The target was holo-[acyl-carrier-protein] synthase from Eubacteriales, an enzyme that attaches a phosphopantetheine arm to acyl carrier protein.

Target sequence: MIVGVGTDIVEINRMERICSRQHSLERIFHVQERMLAANDYSKAAGNFAVKEAVVKVFGTGFRQCEPNEIEVGRDSFGKPYVVLHGNAKKQAEQLGIDRIYVSISNTKSVAIGFAVGERKDEIYNDQCRNAED

Its site combined basic residues (including R14, R17, R21 and R27), hydrophobic ones (including I18, I28, F48, F62 and P67), a strand running from D8 to E11, and the acidic helix residue E52.

The binder was a 118-residue nanobody, and both chains were numbered sequentially.

Starting sequence: QVQLVESGGGLVQAGGSLRLSCAASRSTSIFSEMGWYRQAPGKQRELVADILSFGLADYADSVKGRFTIARDNAKNTAYLQMNSLKPEDTAVYYCNARAGLFSRNGLWGQGTQVTVSS

A model of the two together, with the target as the first chain:
Amino acid sequence: MIVGVGTDIVEINRMERICSRQHSLERIFHVQERMLAANDYSKAAGNFAVKEAVVKVFGTGFRQCEPNEIEVGRDSFGKPYVVLHGNAKKQAEQLGIDRIYVSISNTKSVAIGFAVGERKDEIYNDQCRNAED
Amino acid sequence: QVQLVESGGGLVQAGGSLRLSCAASRSTSIFSEMGWYRQAPGKQRELVADILSFGLADYADSVKGRFTIARDNAKNTAYLQMNSLKPEDTAVYYCNARAGLFSRNGLWGQGTQVTVSS
């Protein structure tokens, strides 16, 4: 079942200021994101908008985790996904969130992030259906 | 409906210190970003300092080393400690707060006057 949704809008030019500073880059972006964030401010803004959307699903903002603990990757089709680390992972576990679905949309000036947190239904119902095979 | 309330402004001699405070007028969600801007007569409003909910702070070059921004997330309050004040720091200081980081939708305080005399 869906346990929360979040969205956020990030202005790309404000992200440029942040990404130009090594300390800020390291506090906001996971190591796997940092090369992209330093070189493509539109994608950096999209990644950060997703991190904000995810903590809105948690309902706490970044009070209990830091943005670099929410890694935003892209699969072979360019579809964004998240990998949770450290306290962000612990918080998702405490909330019973099994999956987080995300989406990114951009204009020339803003990036929009969207996140849906899902609690997996009881495995018993799925195992019963599969066992009948 | 939610307003930002600034306090701590006033008149101070050069070399002196002031501490500004900014709090929401009623209970609300933690702001992702809080900051201070200032506007001197005849000049455009400029960023002084901002701070994110996870503690990342940034400063205008003109105040680095003299001003310190901090926040208390439990009180949803930001503080600007202003040390080694100069006459050039004379301005109306405005608090700004944003629910989302880098979002356009922010609240502004009404401003507090800081006057630094020679």

All structures and binding effects were predicted by computation, with no experimental measurement. Each variant was built on the running best and compared with it. The starting design could not be placed reliably on the target, so its contacts were unknown.

The first variant, F54->N + L56->F + G100->E, altered the binder's CDR2 and CDR3 loops. It was predicted to bind worse, and its position remained uncertain. It exchanged one aromatic ring for another elsewhere and added a charge, but these effects could not be separated.

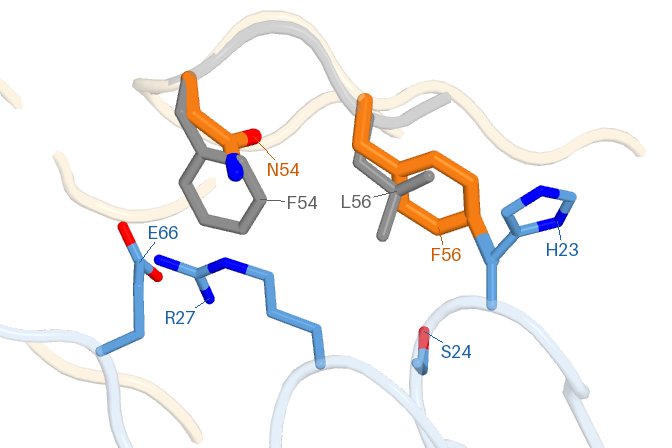
F54->N + L56->F near target H23, S24, R27 and E66, with the old binder laid onto the new pose (old side chains gray, new ones orange, target residues blue). The close-ups each come from a single predicted structure, whose polar contacts are dashed; the text follows the consensus of the predictions, so the two can differ.

F54->A + L101->Y replaced hydrophobic residues of unknown contacts in CDR2 and CDR3. Predicted affinity fell, and no dependable pose emerged. Either the lost phenyl ring or the bulkier tyrosine could have been responsible.

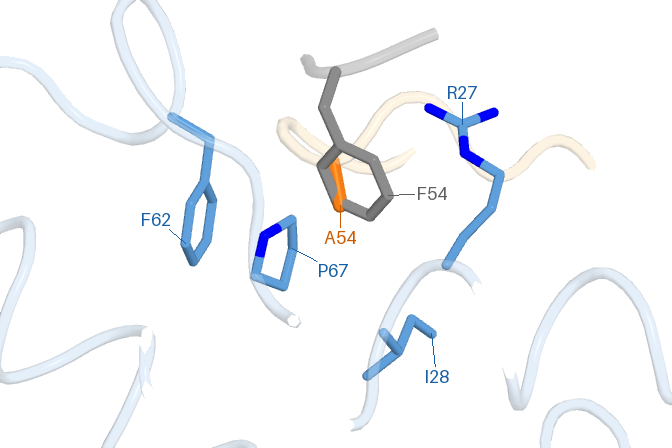
F54->A with target R27, I28, F62 and P67.

S32->G removed a small polar side chain from CDR1, again with no known partner. Predicted affinity was essentially unchanged and the placement stayed unresolved, so the starting design remained the running best.

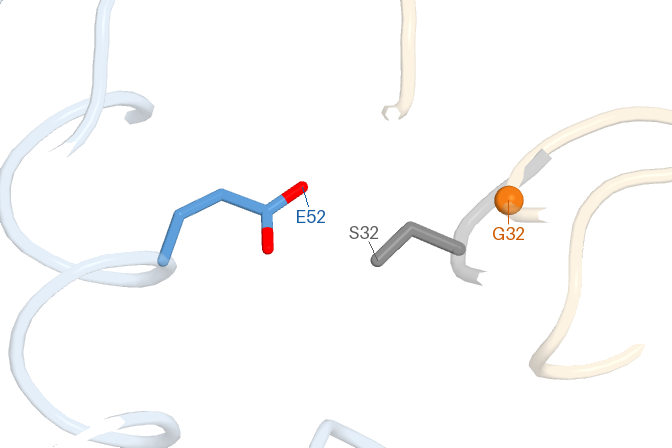
S32->G with target E52.

D50->P + R104->P exchanged an acid in CDR2 and a base in CDR3, neither with assigned contacts, for prolines. The predicted effect was neutral. With the pose still undefined, two harmless changes could not be distinguished from two that cancelled, and the pair was not kept.

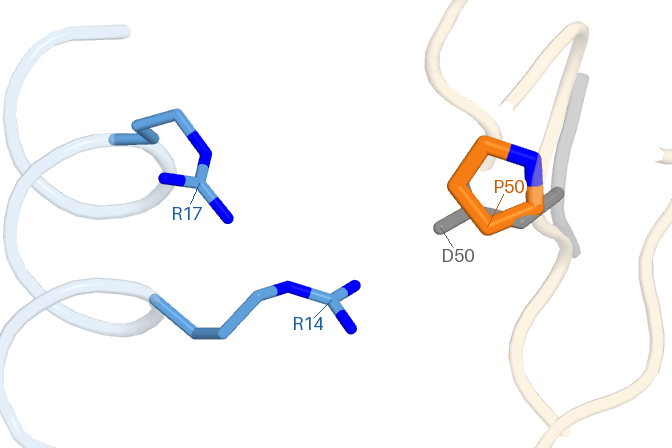
D50->P with target R14 and R17.

S53->Y + D58->E enlarged two CDR2 residues whose partners were unknown. This variant was expected to reduce affinity. It preserved the negative charge at position 58, but no trustworthy structure showed whether the longer acid or the new ring was at fault.

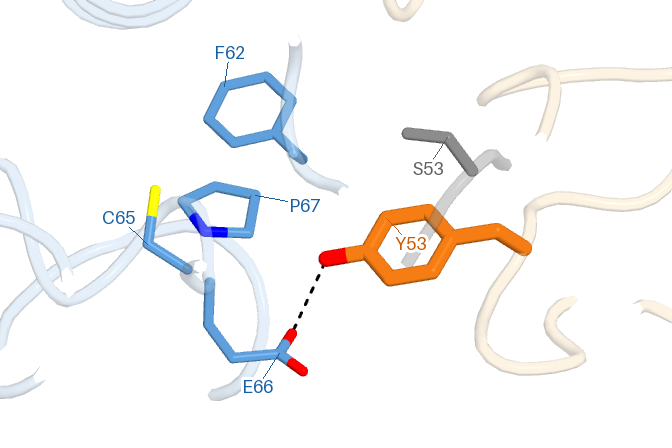
S53->Y with target F62, C65, E66 and P67.

I30->F + L56->Q replaced aliphatic residues in CDR1 and CDR2 of the still unplaced binder. The predicted effect was negative. One position became aromatic and the other polar, without a settled interface to explain the result.

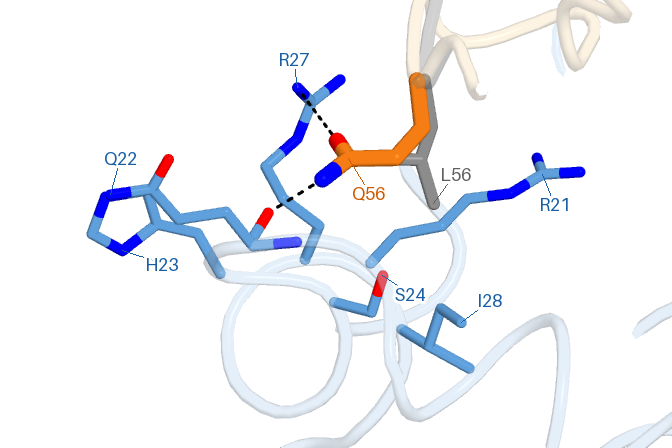
L56->Q with target R21, H23, S24, R27 and I28.

F54->I + D58->T put beta-branched side chains in place of a ring and an acid in CDR2, both of undetermined role. Predicted affinity dropped and the pose stayed ambiguous. Losing an acid could plausibly matter at an arginine-rich site, although that change was not tested alone.

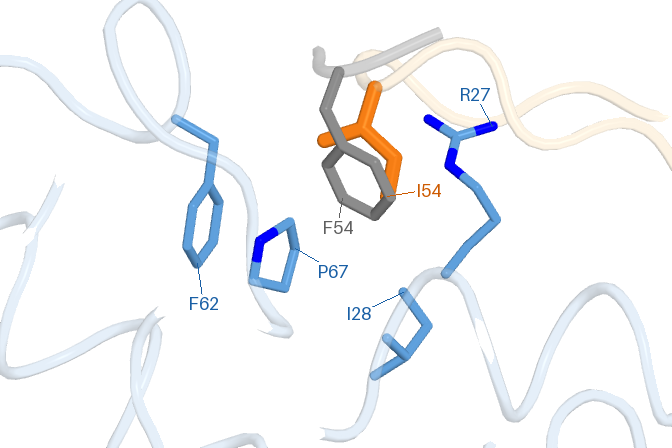
F54->I with target R27, I28, F62 and P67.

S32->N + L56->W introduced larger side chains at CDR1 and CDR2 positions with no established contacts. The variant was predicted to bind worse than the starting design. Crowding was possible, but its orientation was too uncertain to tell.

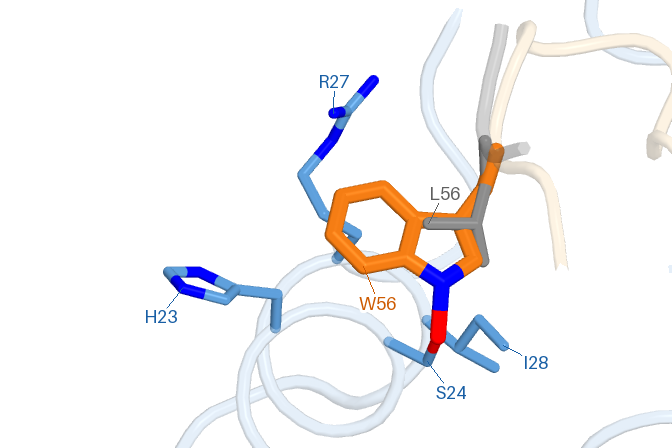
L56->W with target H23, S24, R27 and I28.

G100->S + R104->P changed two CDR3 residues whose contacts were likewise unknown. Predicted affinity rose, a credible pose appeared, and this variant became the running best. Binder S100 grazed target D8, while P104 had no persistent partner. Replacing glycine and adding proline may have stiffened the loop, and removing an arginine may have eased repulsion from the basic site. R104->P had brought no gain alongside D50->P, so neither substitution could be credited alone.

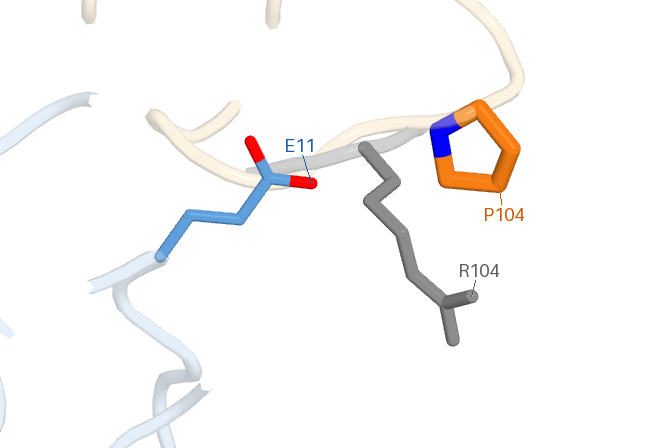
R104->P with target E11.

F54->Y + R98->V + F102->Y was built on this new design. Binder F54 had rested against target I28, F48, F62 and P67, with a backbone hydrogen bond to R27. In CDR3, R98 had lain near the like charge of target R14, and F102 against target I9. The predicted effect was strongly negative, and the defined pose was lost. Added hydroxyls may have suited the nonpolar surroundings poorly, outweighing any relief of charge repulsion.

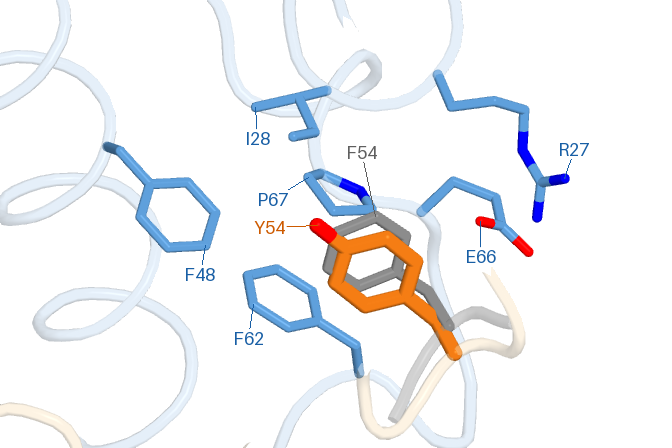
F54->Y with target R27, I28, F48, F62 and P67.

F54->I + D58->R altered the same hydrophobic contact together with binder D58, which had formed salt bridges to target R17 and R21. Predicted affinity fell sharply, and the binder could no longer be placed. The charge reversal would have confronted two arginines with a third, while isoleucine probably could not cover the surface that the ring had.

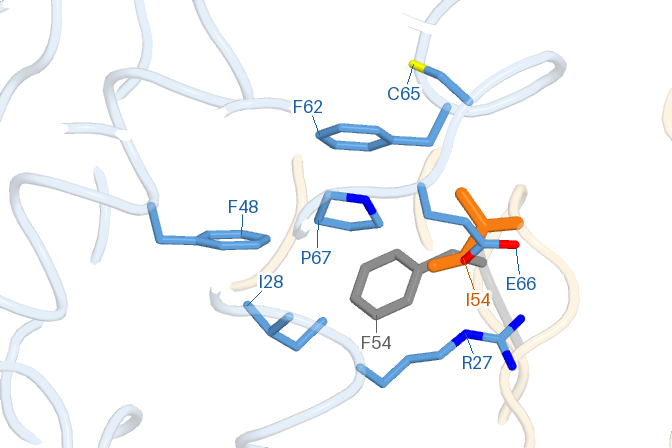
F54->I with target R27, I28, F48, F62 and P67.

S100->H enlarged the CDR3 serine that had lightly touched target D8. This single substitution was expected to reduce affinity, and it left the pose uncertain. Together with the earlier variant containing G100->E, it suggested limited room at this position.

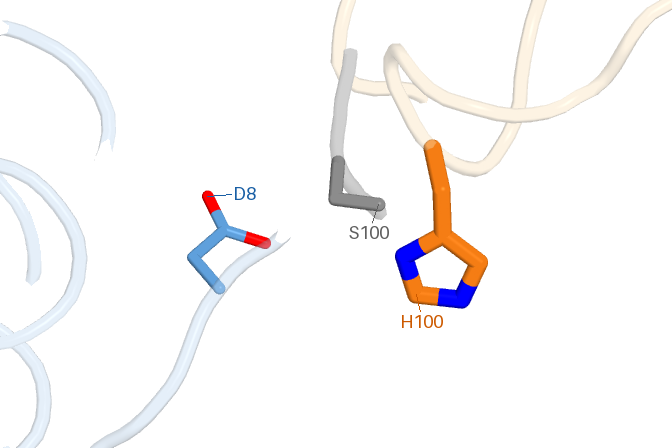
S100->H with target D8.

L52->F + Y59->L + L101->P spanned CDR2 and CDR3. Binder L52 had leaned on target I18, Y59 had lacked a consistent partner, and L101 had contacted target I18 and F48. The variant was predicted to bind better and became the running best. F52 only brushed I18, L59 just reached target R21, and P101 sat against target F48 and E52. The unchanged binder L56 also gained contact with target R27. Proline may have helped fix the shape of CDR3, but the gain belonged to the set as a whole.

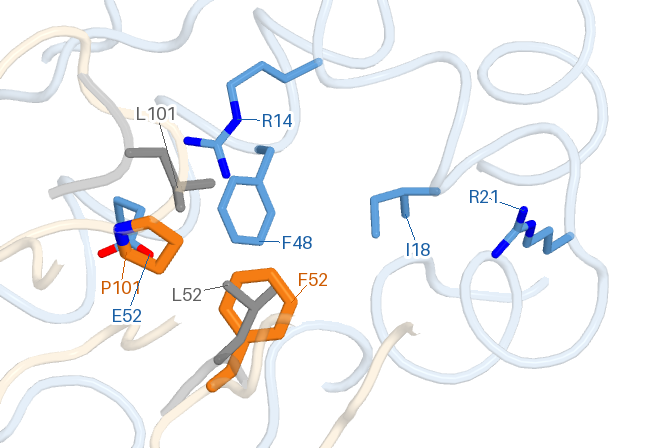
L101->P + L52->F with target R14, I18, R21, F48 and E52.

L56->E + S103->H replaced a CDR2 leucine nestled against target S24, R27 and I28, and a CDR3 serine at the fringe of target I9 and R14. Predicted affinity declined. Binder E56 made hydrogen bonds to target H23 and S24 and a salt bridge to R27, but lost I28, while H103 held no stable contact. The new polar bonds may not have repaid the cost of shedding water and losing hydrophobic contact. Every replacement of L56 had accompanied a predicted decline, though none was made alone.

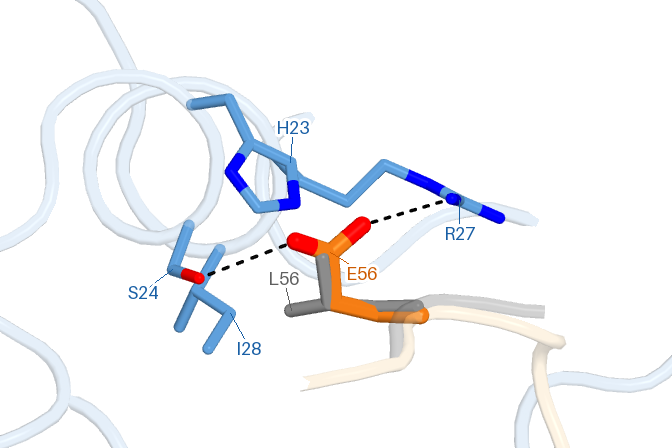
L56->E with target H23, S24, R27 and I28.

F54->K changed only the CDR2 phenylalanine, then lying against target I28, F62 and P67 with its backbone bonded to R27. The variant was predicted to bind far worse and had no reliable pose. A flexible cation was presumably a poor fit for a hydrophobic patch beside an arginine. This isolated result agreed with the declines in variants carrying asparagine, alanine, isoleucine or tyrosine here.

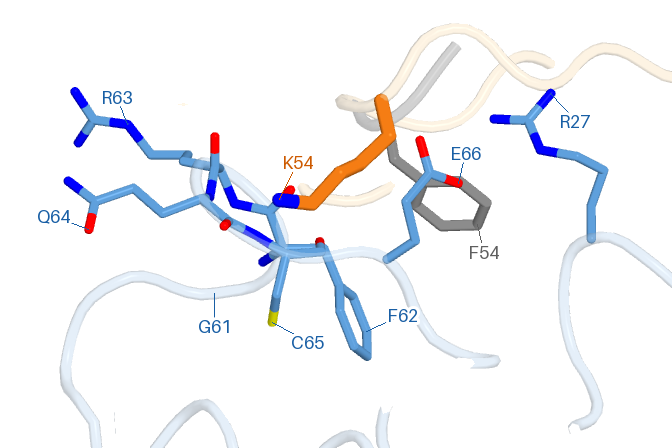
F54->K, laid onto the earlier design's pose, with target R27, F62, R63 and E66.

S29->L + F31->L changed two CDR1 residues that had made no lasting contact with the target. The predicted effect was positive, and both were carried forward. Neither leucine engaged the target, so contacts did not explain the gain; a change in loop shape was one possibility.

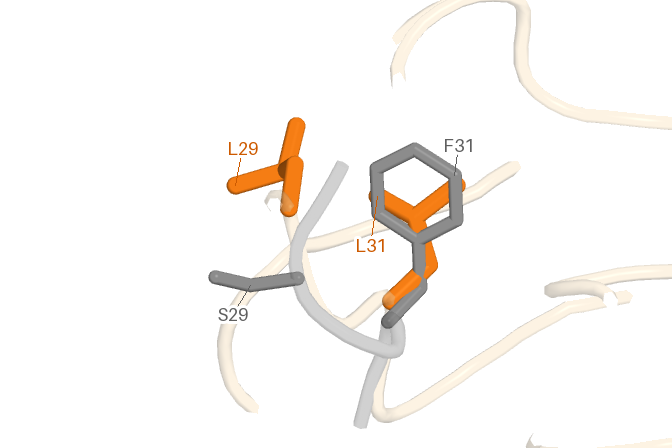
S29->L + F31->L, with no target residue close enough to be drawn.

S32->G was then revisited on this running best, where the serine had no steady target partner. Predicted affinity rose substantially, and the substitution was retained. The glycine also made no persistent contact, but might have allowed a backbone conformation that suited the remodelled binder. Since the same substitution had been neutral in the starting design, its benefit appeared to depend on the intervening changes.

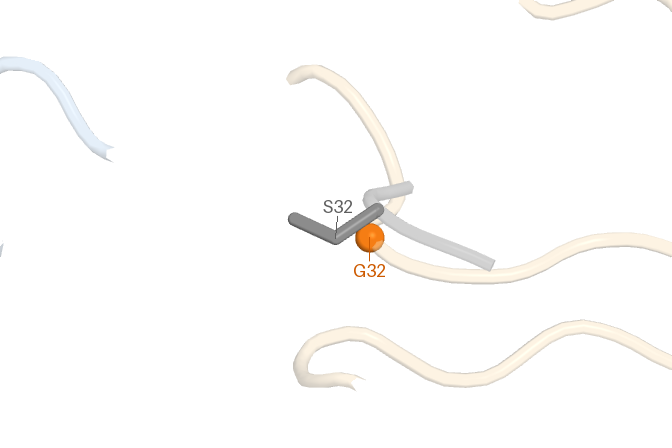
S32->G, with no target residue near enough to be shown.

D50->E + F52->R altered two CDR2 residues: D50 had formed a salt bridge with target R14, and F52 had by then settled against target I18. The pair was expected to reduce affinity. E50 kept the bridge, but R52 gave up I18 and placed a positive charge near R14. Binder F54 and R98 gained contacts with target F48 and R14, respectively. However, binder L47 and D58 no longer packed against target R17, and S100 lost a hydrogen bond to target E52. Repulsion and lost hydrophobic contact were plausible causes, although the longer acid may have contributed.

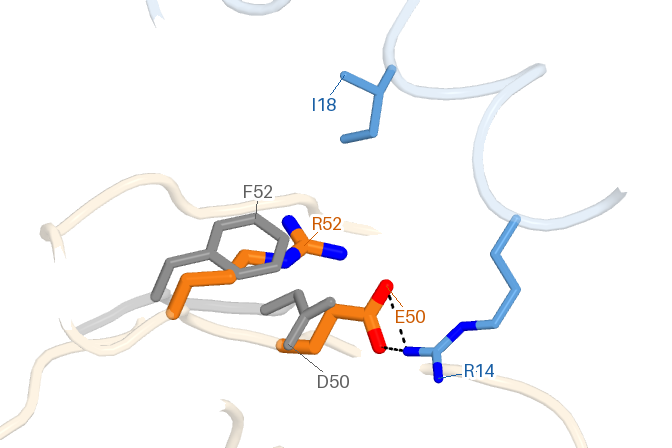
D50->E + F52->R with target R14 and I18.

The best design overall carried S29->L + F31->L + S32->G + L52->F + Y59->L + G100->S + L101->P + R104->P. It was predicted to bind far better than the starting design, with a confidently modelled interface.

Final sequence: QVQLVESGGGLVQAGGSLRLSCAASRSTLILGEMGWYRQAPGKQRELVADIFSFGLADLADSVKGRFTIARDNAKNTAYLQMNSLKPEDTAVYYCNARASPFSPNGLWGQGTQVTVSS

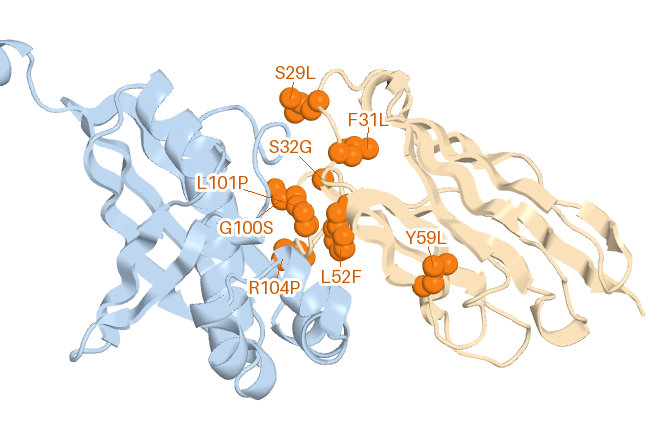
The final complex, with the target pale blue, the binder pale orange, and side chains differing from the start as orange spheres.

The predictions favored a binder that covered the target's hydrophobic residues and met its arginines with acids. In CDR2, the clearest preference was for phenylalanine at 54, against target I28, F62 and P67, supported by L56 beside R27 and I28 and a hydrophobic residue at 52 on I18. Binder E33 and D50 paired with target R14, D58 with R17 and R21, and framework D61 with R21, while the backbone of L59 bonded to R17 and R21.

In CDR3, the favored design placed F102 among target V10, R14, M15, I18, I28 and F48, with a backbone hydrogen bond to E11. A small polar S100 bonded to target D8 and E52, binder R98 paired with E11, and prolines at 101 and 104 rested on F48 and on I9 and E11, respectively. In CDR1, I30 touched target R63, and the models favored leucines at 29 and 31 and, in that setting, glycine at 32, none through direct contact.

The predictions argued against replacing F54 or enlarging S100. With less certainty, because the substitutions came in groups, they also disfavored positive charge at 52 or 58, tyrosine at 102, and trading L56 for polar or bulkier side chains, even when new hydrogen bonds formed.